# Editing a nanobody against a RelE/ParE family toxin

The surface this nanobody covers centres on a helix near the target's N-terminus, where small and hydrophobic side chains lie among charged ones, and extends to the preceding strand and a second helix. The target is a RelE/ParE family toxin from a type II toxin-antitoxin system of Planctomycetota. All structures and effects described here are predictions, with no binding measurements behind them.

Target sequence: MARLIWTAKALADLERLLQFIEKDAPVAARRFAQRVFDRVEQLQQFPHLGGFVAEDDLRRYREILQGSYRLIYRVEGETIYIVAVHHAARLLDVTDLD

Starting nanobody: QVQLVETGGGLVQAGGSLRLSCAASGNISNILVYGWYRQAPGKQRELVAAILKSGITKYADSVQGRFTISRDNAKNAVYLQMNSLTPEDTAVYFCNAYEPDKNNPYEDEEYWGQGTQVTVSS

Here is the predicted structure of the unmutated complex.
């Protein structure tokens, strides 16, 4: 199985999202975090599950969806880096990604 | 300027324990995530543990149940309690912190410490 590594940026993205959700629904925020963790763990068995990110002309990054959020990642050898958690309705700037 | 300073590294026998500390100082506003990363010679840097401001923690599989991350937001500090150490835990351990940019909260400032050596002998 592939190694799974969260970048600091991706964890910061998740924290911002959880703070946003917690304002109105603290229980939902915790459940959402668990679903995100469970969702990205699938990549350890299926590293190419996500399609390429359309904003990335160099085809370095892939994505999977959890609800309205894109879980952005890249595959490097046998390691998967989770590099961002991004709302699907916002423009993604791939120049800021690891 | 923000600085991260790690302490608590050193040499320990297998089965032993260490507690790493990292203090953030300077113009800090809102640290969203503290992380401990490690890098052994010839290996990629890997996340060991992270703690979000919300209190959620994440651990690498290899350290789950042995290591505990905690943070003290009043002191701007993060800690890593490392129990049941094995030689495979030998690495340089880096403190990392991430906060929103003070002028644009959707951009980020990332800080890294210099690293502290942890060596576990058999």
């Amino acid at each position: 199985m592939a190694r799974l590594i969260w970048t600091a940026k991706a964890l910061a993205d998740l924290e911002r999202l959880l703070q946003f959700i917690e304002k109105d629904a603290p229980v939902a925020a915790r459940r959402f975090a668990q679903r995100v963790f469970d969702r990205v763990e699938q990549l350890q068995q299926f590293p190419h599950l996500g399609g390429f990110v359309a904003e990335d002309d160099l085809r370095r990054y892939r994505e999977i969806l959890q609800g309205s959020y894109r879980l952005i990642y890249r595959v490097e050898g046998e390691t998967i880096y989770i590099v961002a958690v991004h709302h699907a309705a916002r423009l993604l700037d791939v120049t800021d990604l690891d | 300027q923000v600085q991260l300073v790690e302490t608590g590294g050193g040499l320990v026998q297998a089965g032993g324990s260490l507690r790493l500390s990292c203090a953030a100082s300077g113009n800090i506003s809102n640290i969203l995530v503290y992380g401990w990363y490690r890098q052994a010679p010839g290996k990629q840097r890997e996340l060991v543990a992270a703690i979000l401001k919300s209190g959620i923690t994440k651990y690498a599989d290899s350290v789950q149940g042995r290591f505990t991350i905690s943070r003290d937001n009043a002191k701007n500090a993060v800690y890593l309690q490392m129990n049941s150490l094995t030689p495979e835990d030998t690495a340089v351990y880096f403190c990392n912190a991430y906060e929103p940019d003070k002028n644009n909260p959707y951009e980020d400032e990332e800080y890294w410490g210099q690293g502290t050596q942890v060596t576990v002998s058999s």

Numbering runs sequentially along each chain and follows no antibody scheme. Edits are always in the nanobody, and each variant is compared with the parent sequence, the best design up to that point.

## 1. S54→N

S54, in CDR2, hydrogen-bonds to the target's E15 through both its backbone and its side chain. Replacing it with asparagine is predicted to impair binding, and the variant has no reliable placement on the target. Asparagine can also donate hydrogen bonds, but its longer side chain may not suit the spacing that serine does.

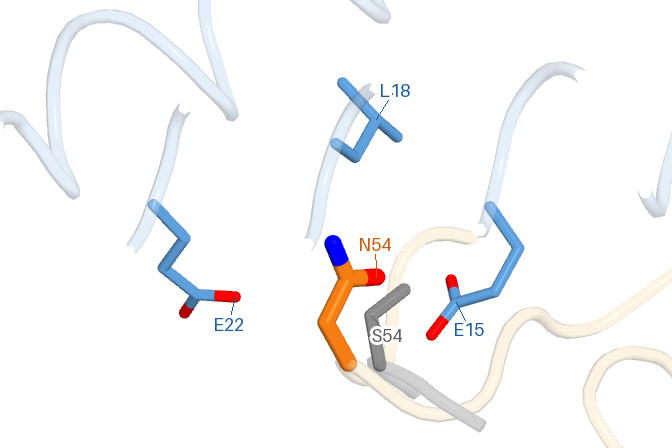
S54→N near the target's E15, L18 and E22, with the old side chain in gray, the new one in orange and target residues in blue. Each close-up shows one of several predicted models, with close polar atoms joined by dashes; the discussion ignores those that don't recur across predictions.

## 2. L52→N

L52, also in CDR2, rests against the target's L11, L14 and E15. With asparagine here, affinity is expected to fall, and the modelled complex becomes uncertain. A polar amide is probably a poor partner for leucines, since it must shed water without finding replacement hydrogen bonds.

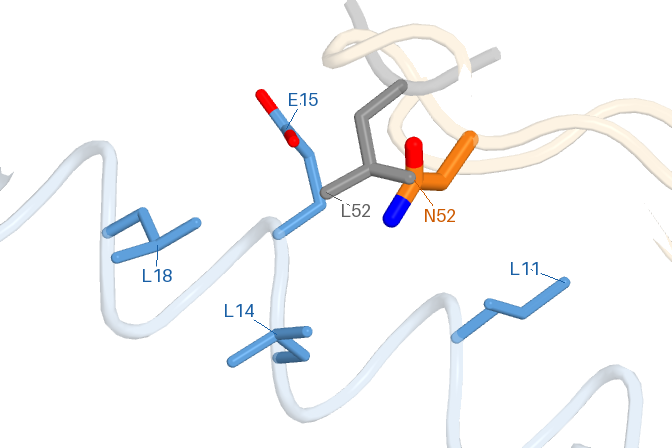
L52→N beside the target's L11, L14, E15 and L18.

## 3. K58→A and E110→D

K58 in CDR2 lies against the target's F37 and forms a salt bridge with its E41, while E110 in CDR3 only grazes the target's A8. Together the edits are predicted to impair binding, leaving no trustworthy pose. Removing the lysine's contacts is the likelier cause, although this variant cannot separate the edits.

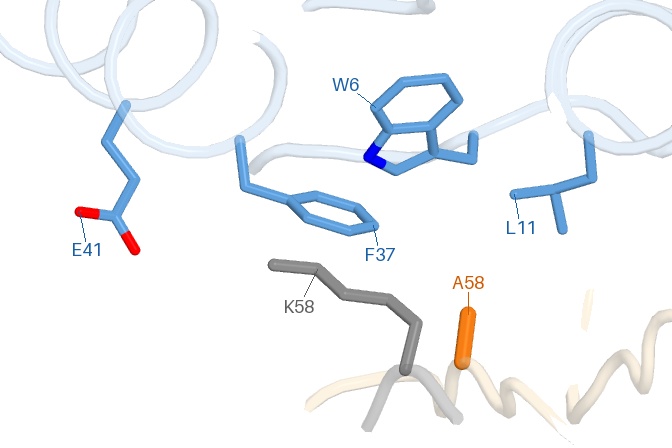
K58→A with the target's W6, L11, F37 and E41.

## 4. V33→W and L52→F

V33 in CDR1 touches the target's L11 and A12, and L52 meets the same helix at L11, L14 and E15. Making both aromatic is expected to reduce affinity. No dependable binding geometry emerges. The rings may be too bulky to fit against the helix, but either or both could be responsible.

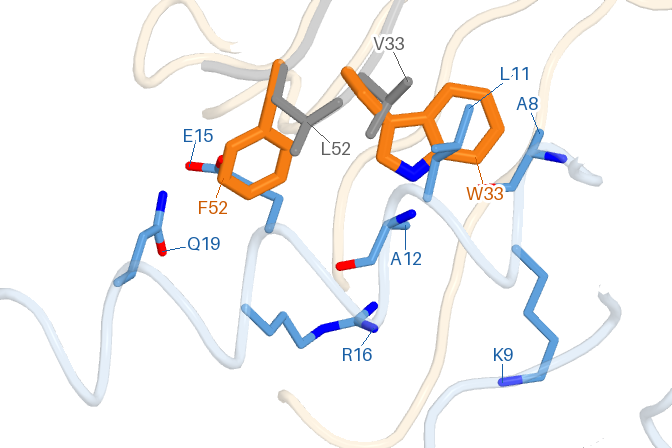
V33→W and L52→F laid onto the parent's pose, near the target's A8, L11, A12 and E15.

## 5. N96→A

N96, at the base of CDR3, makes only glancing contact with the target's A8. The prediction for alanine is impaired binding, with the nanobody's position left in doubt. So faint a contact does not explain the result; the asparagine may instead help support the loop.

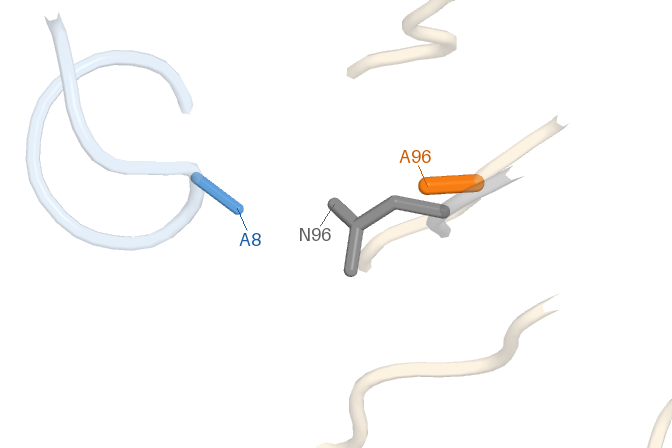
N96→A near the target's A8.

## 6. V33→A

This edit trims the valine that sits against the target's L11 and A12. It is expected to reduce affinity, and the model settles on no convincing pose. Alanine probably leaves a gap where the valine's methyl groups cover the helix.

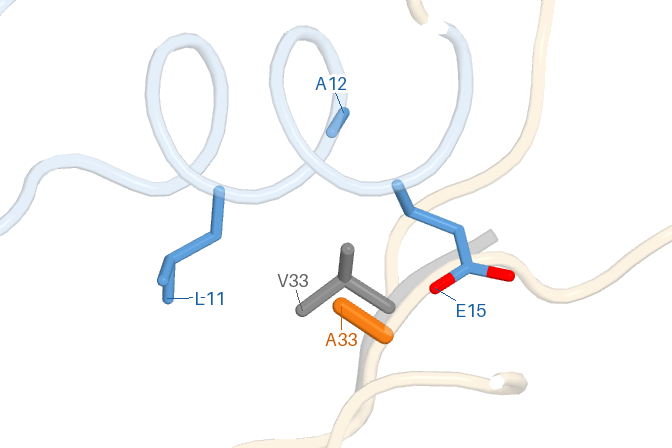
V33→A with the target's L11, A12 and E15.

## 7. L32→F

L32 in CDR1 lies across the target's A12, E15 and R16. Phenylalanine leaves predicted binding about the same, so the parent sequence stays.

The ring keeps those neighbours and reaches the target's Q19. In CDR3, P105 gains a backbone hydrogen bond to the target's R16, and Y106 meets its R90. However, the framework residue Y37 loses a hydrogen bond to the backbone of the target's A8. There seems to be room for a ring here, with gains and losses roughly cancelling.

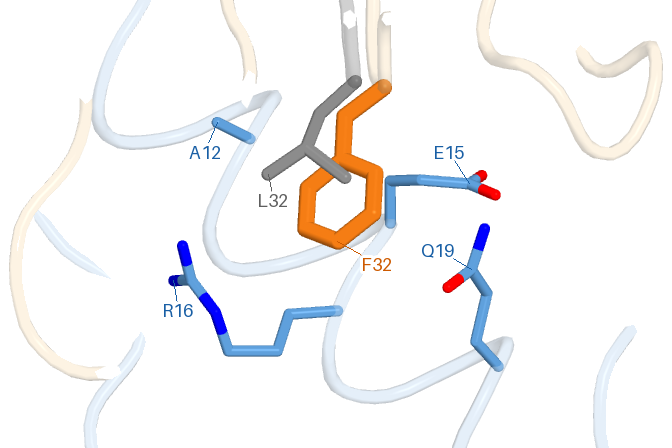
L32→F against the target's A12, E15, R16 and Q19.

## 8. L52→K

Lysine replaces the leucine that contacts the target's L11, L14 and E15. Binding is predicted to be impaired, and no credible pose is found. Although a lysine could in principle pair with E15, the cost of putting a charge beside the target's leucines probably dominates.

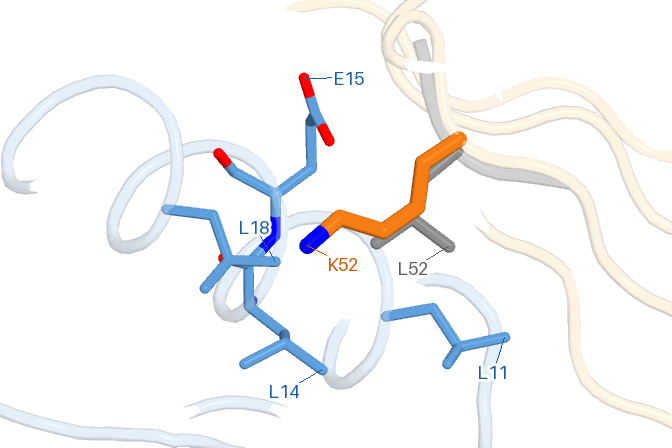
L52→K laid onto the parent's pose, with the target's L11, L14, E15 and L18.

## 9. V33→Y

Tyrosine takes the place of the valine facing the target's L11 and A12. Lower affinity is expected, and the arrangement of the complex is unresolved. Since alanine also fares poorly, as does the variant containing tryptophan, the space here appears to suit something close to valine in size.

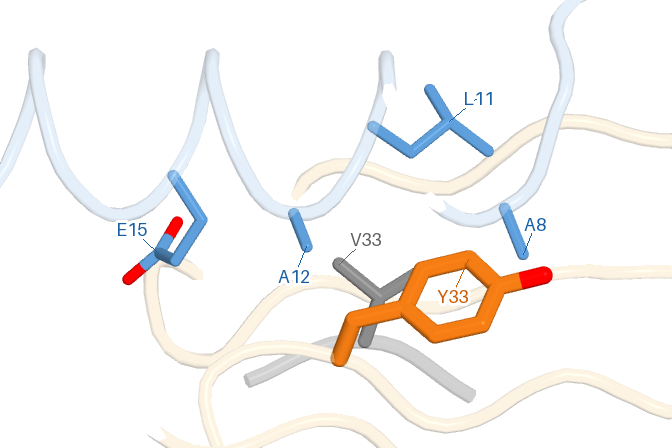
V33→Y near the target's A8, L11, A12 and E15.

## 10. P105→F

P105 in CDR3 just brushes the target's R16. Phenylalanine is predicted to improve binding, and this variant becomes the parent sequence.

F105 lies against R16 and hydrogen-bonds to it through its backbone. Elsewhere, the nanobody's N30 gains a hydrogen bond to the target's Q19, K58 reaches the target's L11, and Y106 meets the target's R90, while the framework's E46 loses its salt bridge to the target's R3. The benefit could come from the new contacts, or from removing proline's constraint on the loop.

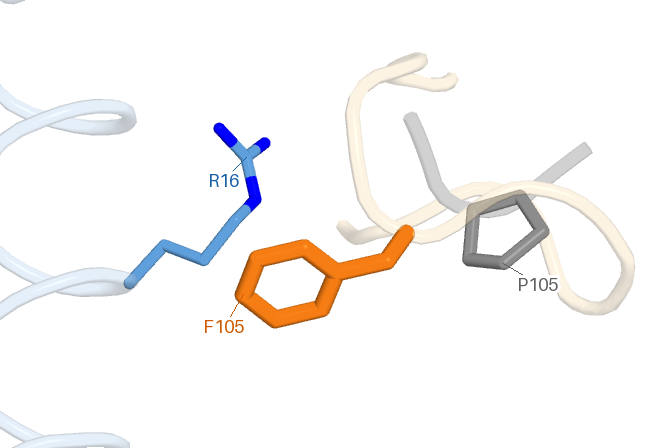
P105→F beside the target's R16.

## 11. L52→I and K58→Q

In the new parent sequence, L52 touches the target's L11 and E15, and K58 lies against its W6, L11 and F37. This pair of edits is expected to enhance affinity greatly, and both are carried forward.

I52 keeps the leucine's partners. Q58 contacts the target's I5 and W6 and hydrogen-bonds to the W6 backbone, while the nanobody's Y98 loses contact with the target's K9. A neutral amide is well suited to the backbone groups of a strand, which offers a plausible explanation. Isoleucine may also fit the helix better, however, and neither edit is tested alone.

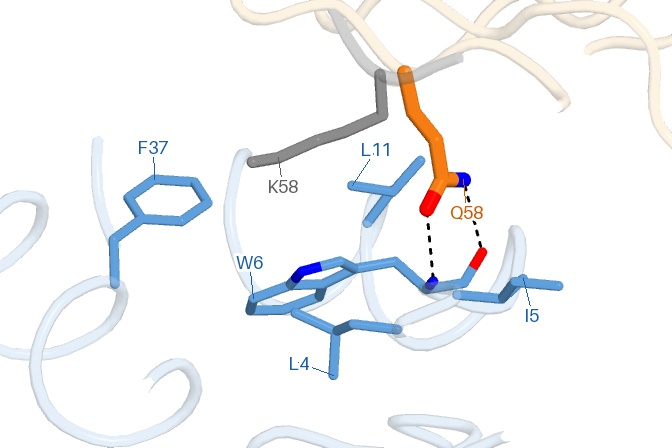
K58→Q with the target's L4, I5, W6, L11 and F37.

## 12. F105→E

F105 rests against the target's R16 and forms a backbone hydrogen bond with it. Glutamate is predicted to improve binding further and enters the parent sequence.

E105 has no persistent contact with the target, so a salt bridge to R16 cannot be claimed. The nanobody's Y98 regains the target's K9, N30 loses its bond to the target's Q19, and D108 is no longer close to the like-charged D13 of the target. Relief of that repulsion may contribute. Evidently the ring is dispensable, and position 105 may act mainly through the shape of CDR3.

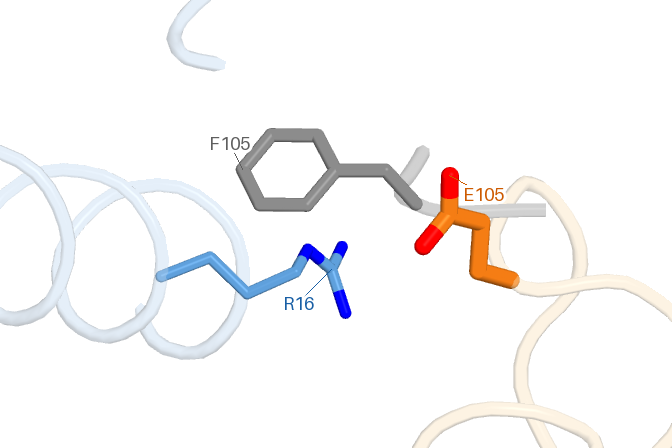
F105→E near the target's R16.

## 13. K53→R and Q58→K

K53 in CDR2 leans on the target's E15, and Q58 contacts the target's I5 and W6, with a hydrogen bond to the W6 backbone. The expected result is a large reduction in affinity, with no reliable pose. Restoring lysine removes the amide that engages the strand, which fits the idea that Q58 matters, but the bulkier arginine at 53 may share the blame.

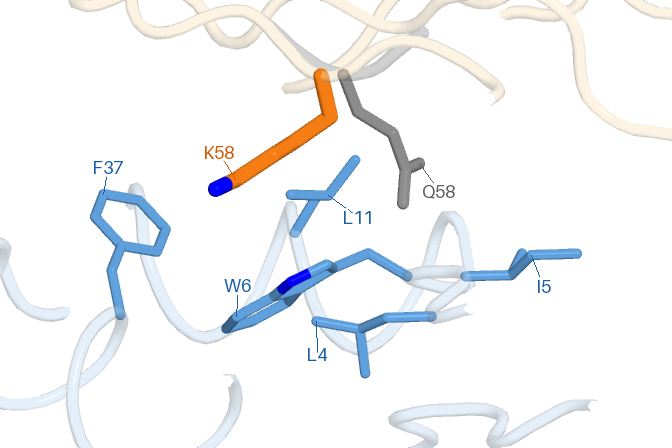
Q58→K with the target's L4, I5, W6, L11 and F37.

## 14. I52→F and Y98→F

I52 touches the target's L11 and E15, while Y98 in CDR3 covers its A8, K9 and A12. These edits are predicted to impair binding severely, and the nanobody cannot be placed with confidence. Both variants containing F52 fare poorly, suggesting crowding against the helix. Each carries another edit, though, so the loss of the Y98 hydroxyl could also matter.

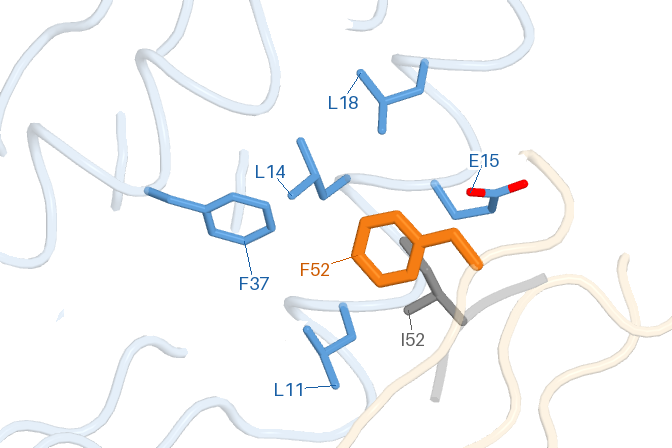
I52→F beside the target's L11, L14, E15, L18 and F37.

## 15. K53→L and E110→D

K53 lies along the target's E15, and E110 is at the very edge of contact with its A8. Expected affinity is essentially unchanged, and neither edit is kept.

L53 still touches E15, while D110 makes no lasting contact with the target. Position 53 therefore seems able to work through nonpolar contact without a positive charge. The tolerance of D110 here also points toward K58→A as the cause in variant 3, although the parent sequence has since changed.

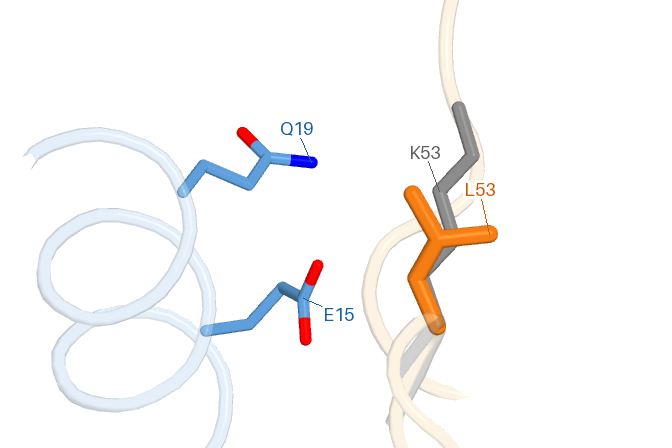
K53→L with the target's E15 and Q19.

## 16. S54→Y

S54 still holds the target's E15 by backbone and side-chain hydrogen bonds. Putting tyrosine here is predicted to impair binding.

Y54 keeps the backbone bond, contacts the target's L18 and hydrogen-bonds to the backbone of its R30, but the side-chain bond to E15 is gone. The nanobody's N30 and K53 gain hydrogen bonds to the target's Q19 and E15, respectively. Meanwhile Y98 loses the target's K9 and A12, and D108 again approaches the target's D13. Together with the asparagine result, this suggests that a small hydroxyl side chain seats the nanobody better than a longer reach does.

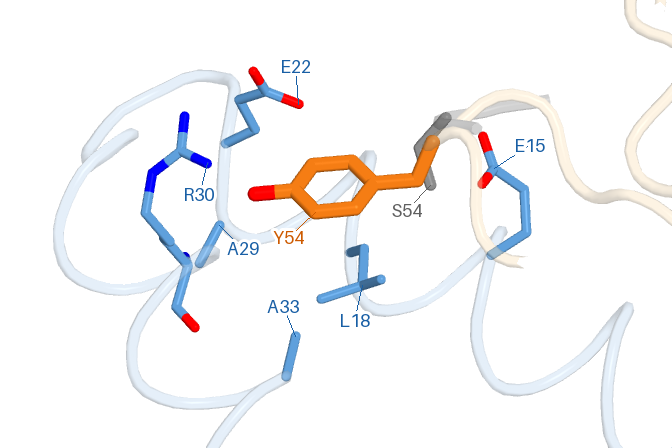
S54→Y among the target's E15, L18, E22, A29, R30 and A33.

## 17. E107→D

E107 in CDR3 has no consistent partner on the target. Shortening it to aspartate has no appreciable effect on predicted binding, and the parent sequence is retained. D107 also stays clear of the target, as is plausible for an edit that preserves charge away from the interface.

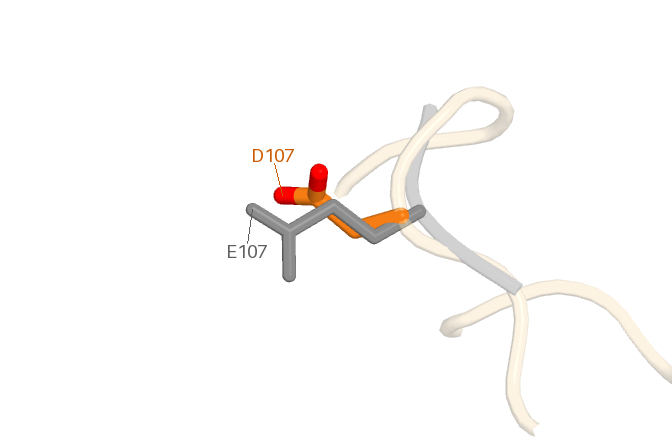
E107→D, with no target residue close enough to be drawn.

## 18. Y98→Q

Y98 spreads over the target's A8, K9 and A12. Glutamine in its place is expected to reduce affinity.

Q98 only skims those residues, and the nanobody's V33 loses the target's L11. N30 gains a hydrogen bond to the target's Q19, but E107 and D108 come near the target's like-charged D96 and D13, respectively. A broad ring probably covers this alanine-rich patch better than a flexible amide and helps hold CDR3 in position.

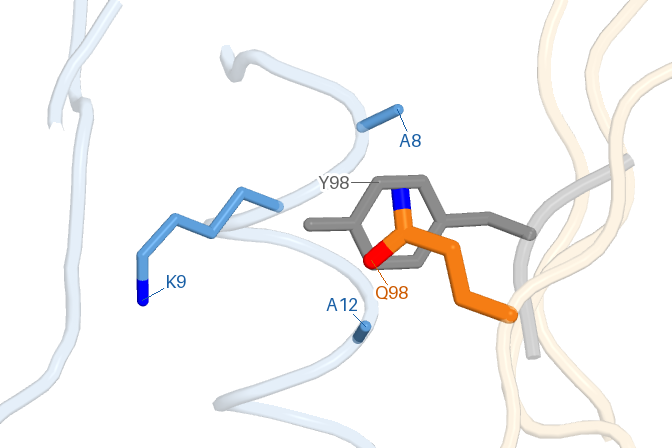
Y98→Q over the target's A8, K9 and A12.

## What this target wants from a binder

The best design is variant 12, which differs from the start by L52→I, K58→Q and P105→E. It is predicted to bind far better than the starting nanobody, and its interface is modelled with confidence.

Final nanobody: QVQLVETGGGLVQAGGSLRLSCAASGNISNILVYGWYRQAPGKQRELVAAIIKSGITQYADSVQGRFTISRDNAKNAVYLQMNSLTPEDTAVYFCNAYEPDKNNEYEDEEYWGQGTQVTVSS

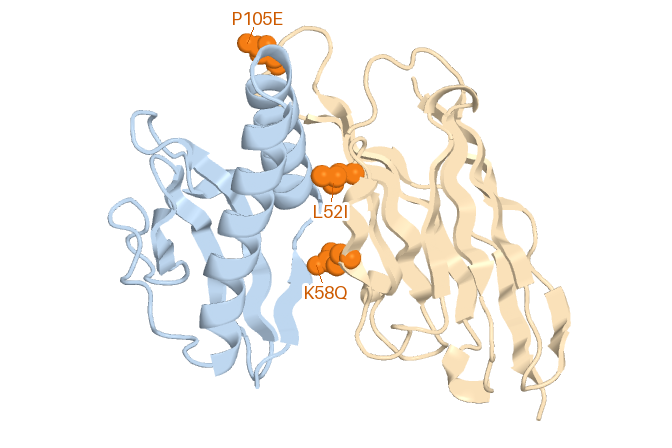
The final complex, with the target in pale blue, the nanobody in pale orange and the side chains that differ from the start as orange spheres.

The predictions favor a close hydrophobic fit around the target's L11 and A12: valine at nanobody position 33, a branched aliphatic side chain at 52 and tyrosine at 98. L32 adds cover along the same helix, and I56 meets the target's F37. Among the polar contacts, they favor serine at 54 for hydrogen bonding to the target's E15, and glutamine at 58, adopted together with I52, for reaching the backbone of the target's W6. The nanobody's D108 supplies a salt bridge to the target's R16.

Glutamate is the preferred residue among those tried at 105, apparently for indirect reasons. There is some latitude at 32, 53, 107 and 110, although the edits tolerated there bring no predicted gain.

The predictions argue against shrinking or enlarging V33, putting polar or charged residues at 52, enlarging S54, or trading N96 for alanine or Y98 for glutamine. Phenylalanine at 52 and a return to lysine at 58 are also suspect, though each is tested only alongside another edit. Finally, the acidic residues of CDR3 appear best kept away from the target's D13 and D96.